# A minibinder against D-sedoheptulose 7-phosphate isomerase

Let us begin with the surface that the binder covered on our target, D-sedoheptulose 7-phosphate isomerase from Bacillota. Part of it was helical, with leucine, isoleucine and tyrosine side chains set among several lysines. The rest was built from loops, which offered serines, asparagines, an aspartate and another tyrosine.

Here is the target's sequence: MNFLNDITIYLETLTRVINNLDKNEINRTMQAILKKYNEQATIYIFGNGGSAATASHFVCDFNKGACMDAKNKFRFICLNDNTPIITAIANDISYDDIFSYQLQGVLSKNDMVIAISGSGNSKNIIKAVKYAKEIGCEVVGITGYDGGLLKKYADYSLHVDINDMQKVEDVHMAFDHMMMQIFSKYLLEQEAK

And here is the starting binder, with 63 residues and three helices: GLTKEEAAYKILDRFFLNGDNGDFSSEEDLEEMKEKFNELLEEHKEELGLDDFDTYDEVMDFL

Structure prediction before any mutation:
């Protein structure tokens, strides 16, 4: 069995997707995140399935990696990280409410929400995002496919324009590492001034 | 009355918030989702002032 052709096609497709990313929108999104860092606001991040792992990974990379050499830390909080609260909300209220319930009474309009959804249309994601928009909190949407409702509601969009969930998710992790490395360099430079 | 933009959001919200229609992971699931939305749109578009749209993609492209 020879997988070389399939491997090559995967890598070539992923490369094209990466080369077609909207660098201006990535820059605009990074500027918004940096503003929240400078204000010492809380940034809530969450997603379903593999995007839950991605959201949790962002916290590690931003709260430690990006700011190791800086006076202040990023304040990311992943709404997927407490398994008991997820299961309690799902059992006692609804799985649809696992993110929005955690934001209610906690999210300030000066904070930020980063929602990760490949389809952009997952019900629990949209409920949380609509709540954030209701109170005037800025929303970053990290999406794939056509971006769905998440892209339409978001103030900032990190959209991977392909109907291929795995390649969408690959690029979502690239956003995390790219932003972490660029912020790390920037913040180190600011500390030297 | 609703603006056309508000009506478009209303029918999209109705479709995605009242079911598991946004939980797909394959191109076949995506096409099935669009067909379901198109049926909902056809049923309600006259009432919502969305008569000039026939498909999910048209509504999303409008927004």
């Amino acid at each position: 069995m020879n997988f070389l052709n399939d491997i090559t096609i995967y890598l070539e497709t992923l490369t094209r997707v990466i080369n077609n990313l909207d660098k201006n929108e990535i820059n605009r999104t990074m500027q918004a995140i940096l503003k929240k860092y400078n204000e010492q606001a809380t940034i809530y991040i969450f997603g379903n399935g593999g995007s839950a792992a991605t959201a949790s990974h962002f916290v590690c990379d931003f709260n430690k990696g990006a700011c190791m050499d800086a006076k202040n830390k990023f304040r990311f909080i992943c709404l997927n990280d407490n398994t008991p609260i997820i299961t309690a909300i799902a059992n006692d209220i609804s799985y649809d409410d696992i993110f929005s319930y955690q934001l209610q009474g906690v999210l300030s309009k000066n904070d930020m929400v980063i929602a990760i959804s490949g389809s952009g249309n997952s019900k629990n994601i949209i409920k949380a995002v609509k709540y954030a928009k209701e109170i005037g909190c800025e929303v970053v949407g990290i999406t794939g496919y056509d971006g769905g409702l998440l892209k339409k509601y978001a103030d900032y969009s990190l959209h991977v324009d392909i109907n291929d969930m795995q390649k969408v998710e690959d690029v979502h992790m690239a956003f995390d590492h790219m932003m972490m490395q660029i912020f790390s360099k920037y913040l180190l430079e600011q500390e030297a001034k | 009355g609703l603006t056309k933009e508000e009506a478009a959001y209303k029918i999209l919200d109705r479709f995605f918030l009242n079911g598991d229609n946004g939980d797909f992971s394959s191109e076949e699931d995506l096409e099935e989702m669009k067909e379901k939305f198109n049926e909902l749109l056809e049923e309600h578009k006259e009432e919502l002032g969305l008569d000039d749209f026939d498909t999910y993609d048209e509504v999303m492209d409008f927004l």

Every structure and outcome that follows came from computation, and no affinity was measured.

In the starting model, the binder's first helix lay against target Ile126, Lys130, Leu149 and Tyr153. The following loop reached target Ser119 and Tyr145, the second helix also touched Tyr145, and the third met target Asp146, Gly148 and Lys152. Each variant was made from the best design so far, which I will call the incumbent, and was compared with it.

## 1. Position 16

We begin with phenylalanine 16 to glutamine, which left the binder likely looser than the incumbent, by prediction. In the first helix, the phenylalanine ring had rested against target Asn121 and Leu149. The variant could not be placed reliably on the target, so I can only infer that a polar amide was a poor substitute for a ring beside that leucine. The starting design stayed.

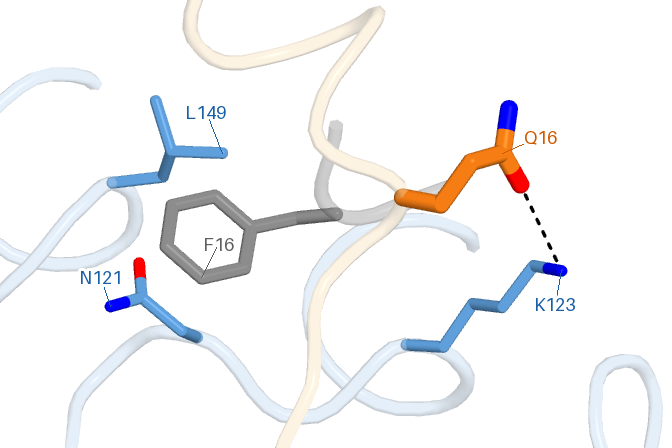
Phenylalanine 16 to glutamine, with the old side chain in gray, the new one in orange, and target Asn121, Lys123 and Leu149 in blue. In every panel, a dashed line is a polar contact in that particular model; some don't hold up in repeat predictions, and the text doesn't count them.

## 2. Positions 12, 19 and 22

For leucine 12 to isoleucine, glycine 19 to aspartate and glycine 22 to threonine, the verdict was that predicted binding worsened. Binder Leu12 had touched target Leu149, while in the loop Gly19 had grazed target Lys123 and Gly22 had made a backbone hydrogen bond to target Ser119. No dependable pose emerged. Threonine may have strained a loop shape that glycine allowed, but the three effects could not be separated, and the variant was dropped.

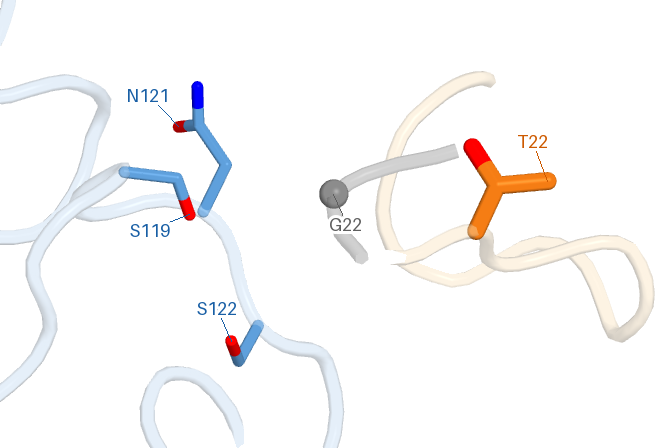
Glycine 22 to threonine near target Ser119, Asn121 and Ser122, with the variant laid onto the earlier design's pose.

## 3. Position 24

As a result of phenylalanine 24 to tyrosine, a great deal of predicted affinity was gained. This loop residue kept its ring against target Ser119 and Tyr145, and its new hydroxyl formed a hydrogen bond to target Asn121. Next door, binder Ser25 gained a backbone hydrogen bond to target Tyr145. My reading is that the hydroxyl found a polar partner at no cost in packing and helped seat the loop. This variant became the incumbent.

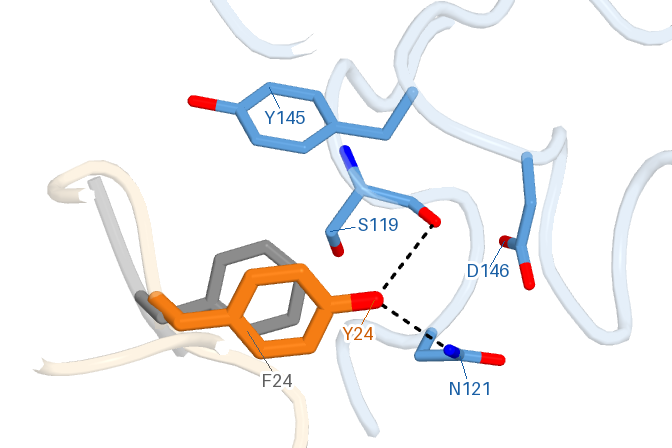
Phenylalanine 24 to tyrosine, with target Ser119, Asn121, Tyr145 and Asp146.

## 4. Position 30

Leucine 30 to phenylalanine was modelled as a probable wash. From the second helix, leucine already lay against target Tyr145 and Asn163, and the larger ring reached target Asp146 as well. Touching more of the target brought no evident benefit, so the incumbent kept its leucine.

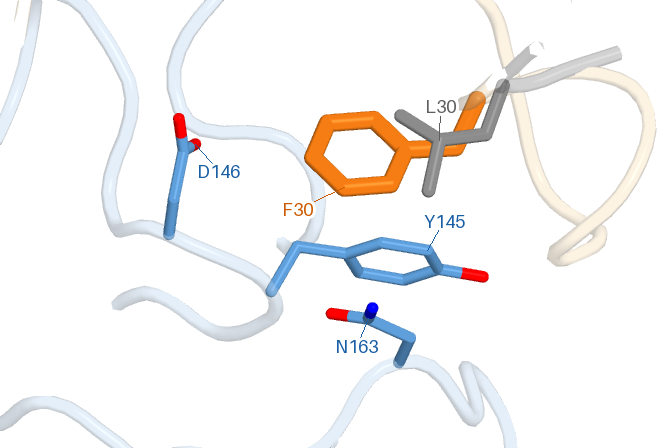
Leucine 30 to phenylalanine, beside target Tyr145, Asp146 and Asn163.

## 5. Positions 13, 19 and 56

With aspartate 13 to leucine, glycine 19 to alanine and tyrosine 56 to tryptophan, the binder was predicted to be far looser than the incumbent. Binder Asp13 had formed a salt bridge with target Lys130 and a hydrogen bond to target Tyr153. In the third helix, Tyr56 had hydrogen-bonded to target Asn121 and Asp146.

The variant had no trustworthy placement and was set aside. Leucine lacks the charge and tryptophan lacks the hydroxyl, so lost polar contacts are a plausible cause, although alanine in the loop may have contributed.

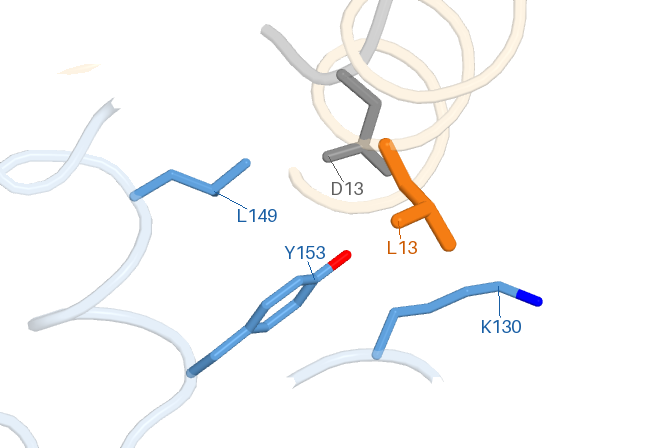
Aspartate 13 to leucine, with target Lys130, Leu149 and Tyr153.

## 6. Positions 13, 19 and 24

The computed binding verdict on aspartate 13 to glutamate, glycine 19 to tyrosine and tyrosine 24 to valine was much worse. Glutamate preserved the bonds to target Lys130 and Tyr153, and binder Tyr19 found no lasting partner. Valine still touched target Tyr145 but lost Ser119 and Asn121, and binder Ser25 lost its backbone bond to Tyr145.

A new backbone hydrogen bond between binder Leu17 and target Lys123 did not make up the difference. The contacts pointed toward position 24 without isolating it, and the incumbent stood.

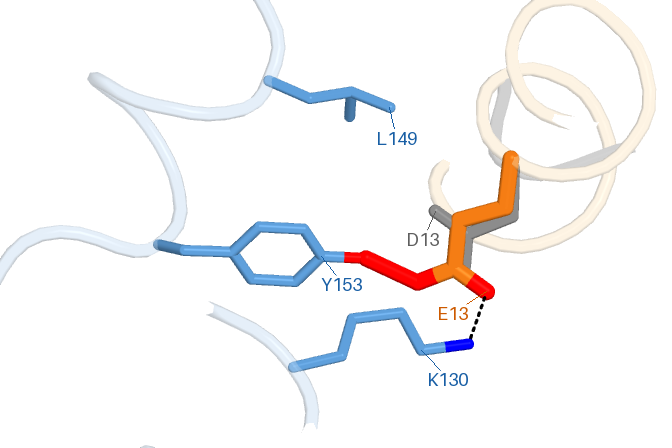
Aspartate 13 to glutamate, with target Lys130, Leu149 and Tyr153.

## 7. Position 9

As a result of tyrosine 9 to isoleucine, predicted affinity was lost. From the first helix, tyrosine had spanned target Leu149, Lys152 and Tyr153, whereas isoleucine only brushed Tyr153. Binder Met60 also lost its packing and backbone hydrogen bond with target Lys152. The shorter side chain apparently could not cover this patch, and Tyr9 was retained.

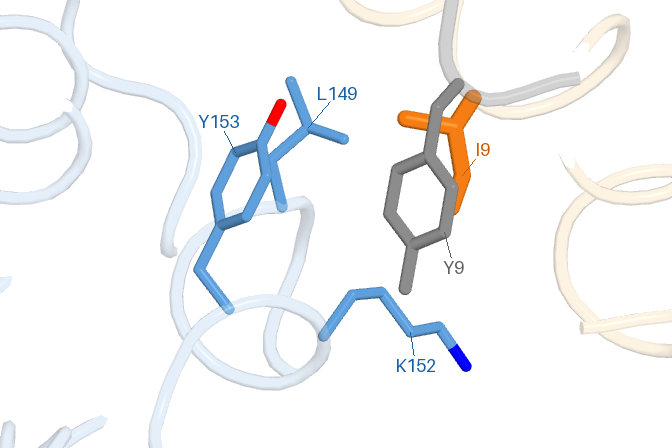
Tyrosine 9 to isoleucine, near target Leu149, Lys152 and Tyr153.

## 8. Position 60

Methionine 60 to asparagine came out as a probable draw in predicted binding. In the third helix, methionine had packed against target Gly148 and Lys152. Asparagine exchanged that packing for hydrogen bonds to target Asp146 and Lys152, keeping the backbone bond to the lysine. Meanwhile, binder Tyr9 slipped off target Leu149, and binder Tyr56 lost its bond to target Asn121. Gains and losses seemed to cancel, and methionine stayed.

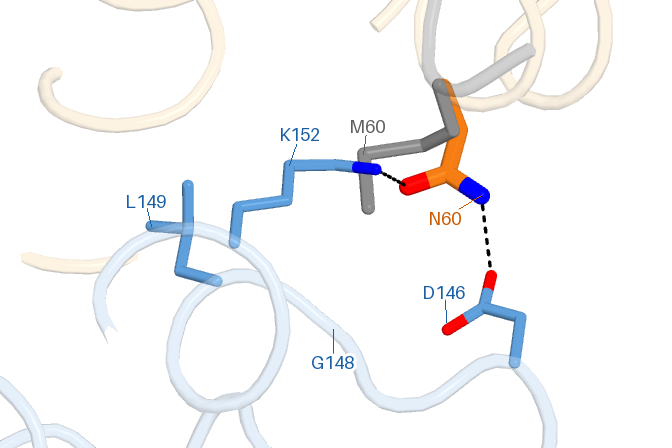
Methionine 60 to asparagine, with target Asp146, Gly148, Leu149 and Lys152.

## 9. Position 24

Tyrosine 24 to leucine gave a binder expected to be far looser than the incumbent. Leucine still lay against target Ser119 and Tyr145, but it could not hydrogen-bond to target Asn121. The backbone bond from binder Ser25 to target Tyr145 vanished too, while binder Leu17 gained one to target Lys123.

Notice that leucine and the original phenylalanine packed on the same residues as tyrosine, yet both fared much worse. That suggests the hydroxyl mattered greatly. Tyr24 remained.

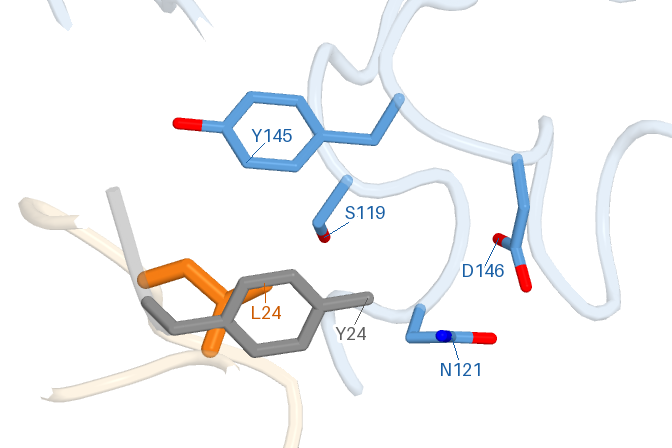
Tyrosine 24 to leucine, with target Ser119, Asn121, Tyr145 and Asp146.

## 10. Positions 19, 25 and 30

For glycine 19 to phenylalanine, serine 25 to lysine and leucine 30 to phenylalanine, the verdict was that modelled binding worsened sharply. Besides its backbone bond to target Tyr145, binder Ser25 had nestled against target Met165. Lysine kept neither contact, and binder Phe19 had no stable partner.

Binder Phe30 again reached target Asp146, and new hydrogen bonds joined binder Leu17 to target Lys123 and binder Glu27 to target Asn163. Since Phe30 alone had been neutral, I suspect one or both loop mutations. The incumbent was unchanged.

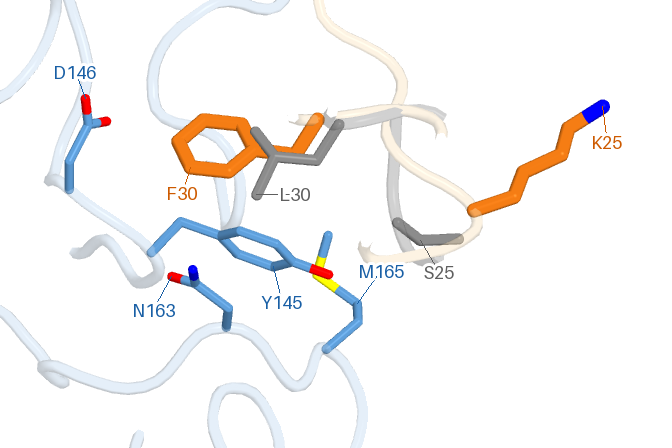
Leucine 30 to phenylalanine and serine 25 to lysine, with target Tyr145, Asp146, Asn163 and Met165.

## 11. Position 22

Through glycine 22 to tyrosine, much predicted affinity was lost. Glycine's backbone hydrogen bond to target Ser119 disappeared, and tyrosine made no consistent contact in return. The backbone bond to target Tyr145 shifted from binder Ser25 to Tyr24, as though the loop had rearranged. Glycine can adopt backbone angles that other residues resist, which may explain why it suited this spot. It was kept.

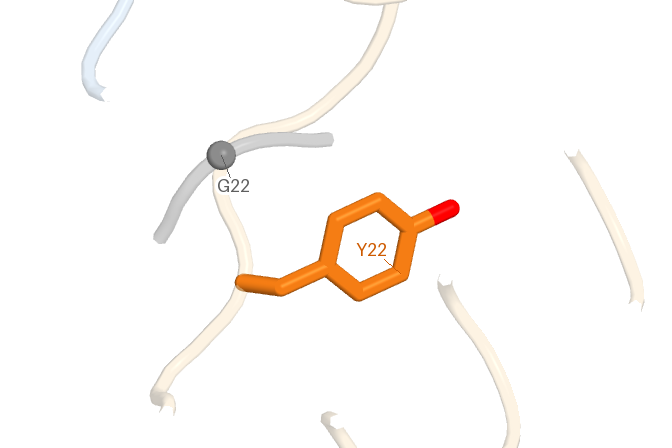
Glycine 22 to tyrosine, with the old binder laid onto the new pose and no target residue close enough to draw.

## 12. Positions 12, 20 and 60

Leucine 12 to methionine, aspartate 20 to proline and methionine 60 to glutamate amounted to a probable large impairment in computed binding. Binder Leu12 had met target Leu149, and binder Met60 had met target Gly148 and Lys152. In the loop, Asp20 had formed a salt bridge with target Lys123, despite lying near the like charge of target Asp96.

The variant's position on the target was uncertain. Proline removed a charge and may have distorted the loop, while glutamate may have been repelled by target Asp146. None of these mutations was carried forward.

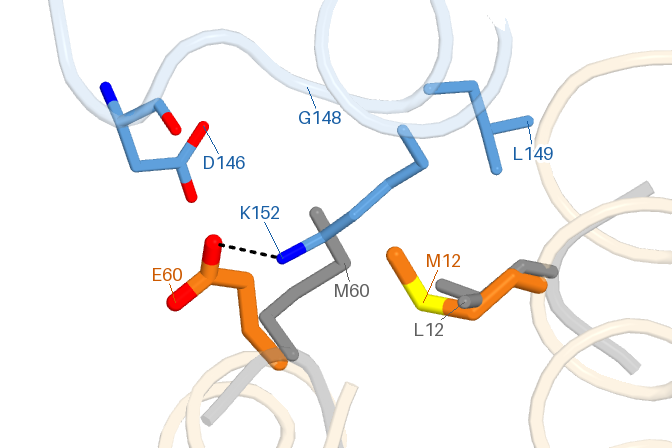
Methionine 60 to glutamate and leucine 12 to methionine, with target Asp146, Gly148, Leu149 and Lys152.

## 13. Position 63

With leucine 63 to phenylalanine, the binder was predicted to be about on par with the incumbent. Both side chains leaned on target Lys152, and the variant added a backbone hydrogen bond to it. At the very end of a chain, mobility may limit what such a bond is worth. Leucine stayed.

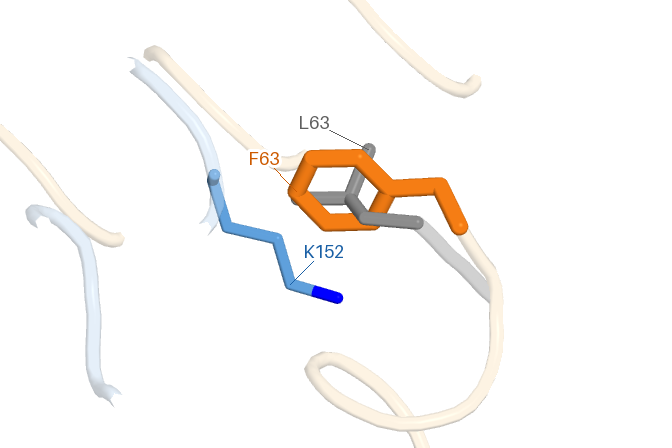
Leucine 63 to phenylalanine, beside target Lys152.

## 14. Positions 19, 29 and 30

For glycine 19 to aspartate, aspartate 29 to glutamate and leucine 30 to phenylalanine, the verdict was that predicted binding improved. Binder Asp19 only grazed target Lys123, as glycine had, and position 29 had no persistent target contact before or after. Binder Phe30 added target Asp146 to its packing against Tyr145 and Asn163.

Nearby, binder Ser26 gained a backbone hydrogen bond to target Tyr145, and binder Glu27 settled against target Asn163. Perhaps the start of the second helix sat more snugly, but no single mutation can take the credit, and Phe30 alone had made little difference. All three went into the new incumbent.

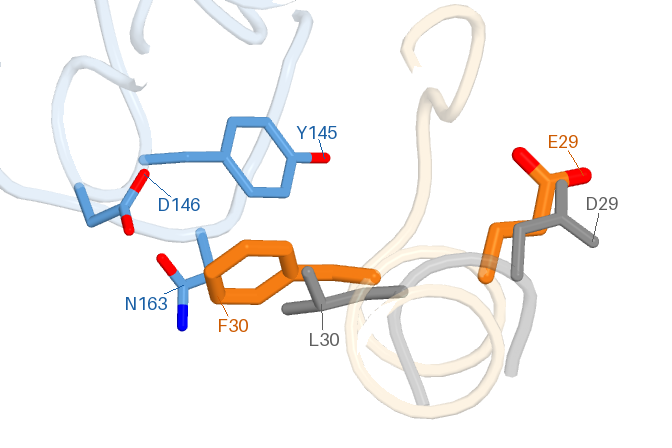
Leucine 30 to phenylalanine and aspartate 29 to glutamate, with target Tyr145, Asp146 and Asn163.

## 15. Positions 16, 25 and 63

As a result of phenylalanine 16 to asparagine, serine 25 to phenylalanine and leucine 63 to glutamate, expected affinity fell steeply. Polar residues replaced the binder's hydrophobic contacts with target Leu149 and Lys152, and a bulky ring replaced the small serine beside target Tyr145 and Met165. Without a credible pose, the cause remained open, although the loss agreed with the earlier glutamine at position 16. The incumbent held.

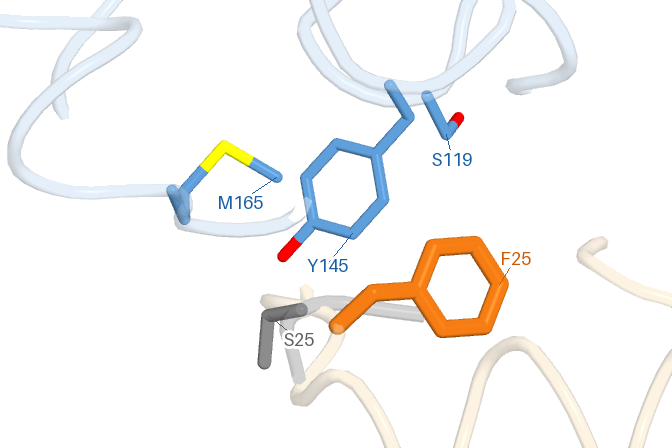
Serine 25 to phenylalanine, with target Ser119, Tyr145 and Met165.

## 16. Positions 12, 16 and 24

Leucine 12 to lysine, phenylalanine 16 to isoleucine and tyrosine 24 to alanine were modelled as a probable severe impairment. Binder Leu12 and Phe16 had both covered target Leu149, and binder Tyr24 had engaged target Ser119, Asn121 and Tyr145. No reliable arrangement was found. Putting a charge beside that leucine while removing two rings presumably weakened both the helix and loop contacts, and the variant was discarded.

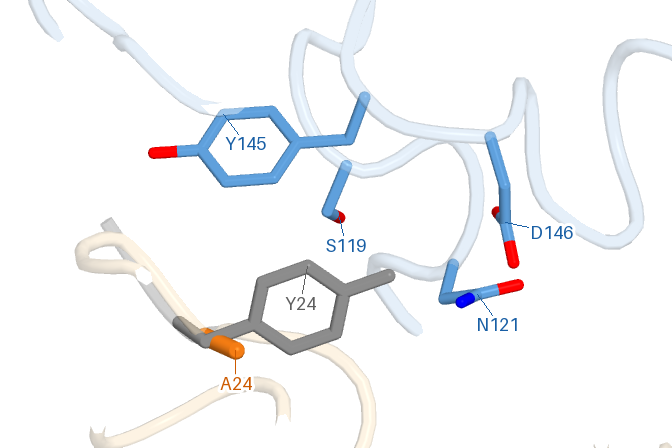
Tyrosine 24 to alanine, with target Ser119, Asn121, Tyr145 and Asp146.

## What this target wants from a binder

The best design overall was variant 14, predicted to bind far better than the start and with a confidently modelled interface. It carried phenylalanine 24 to tyrosine, glycine 19 to aspartate, aspartate 29 to glutamate and leucine 30 to phenylalanine.

Here is its sequence: GLTKEEAAYKILDRFFLNDDNGDYSSEEEFEEMKEKFNELLEEHKEELGLDDFDTYDEVMDFL

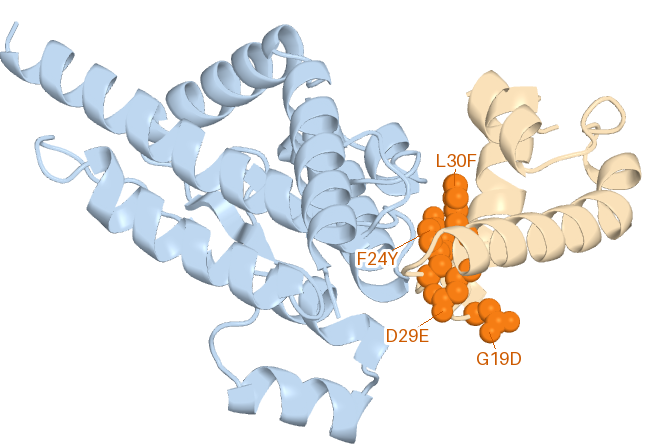
The whole final complex, with the target in pale blue, the binder in pale orange and the side chains that differ from the start as orange spheres.

Most clearly, the predictions favored tyrosine at binder position 24, with its ring against target Ser119 and Tyr145 and its hydroxyl reaching Asn121. Around it they favored glycine at 22 and, less certainly, a small serine at 25, in a loop making backbone hydrogen bonds with the target.

Along the first helix, they favored aromatic rings at 9 and 16 over target Leu149. Leucine at 12, an acid at 13 facing target Lys130, aspartate at 20 facing target Lys123 and tyrosine at 56 beside target Asp146 also looked worth keeping, though these were changed only in combinations. There was more freedom at 30 and 63, which accepted leucine or phenylalanine, and at 60, which accepted methionine or asparagine.

The predictions argued against putting a polar side chain at 16, shortening the one at 9, adding bulk at 22, or giving up the tyrosine at 24.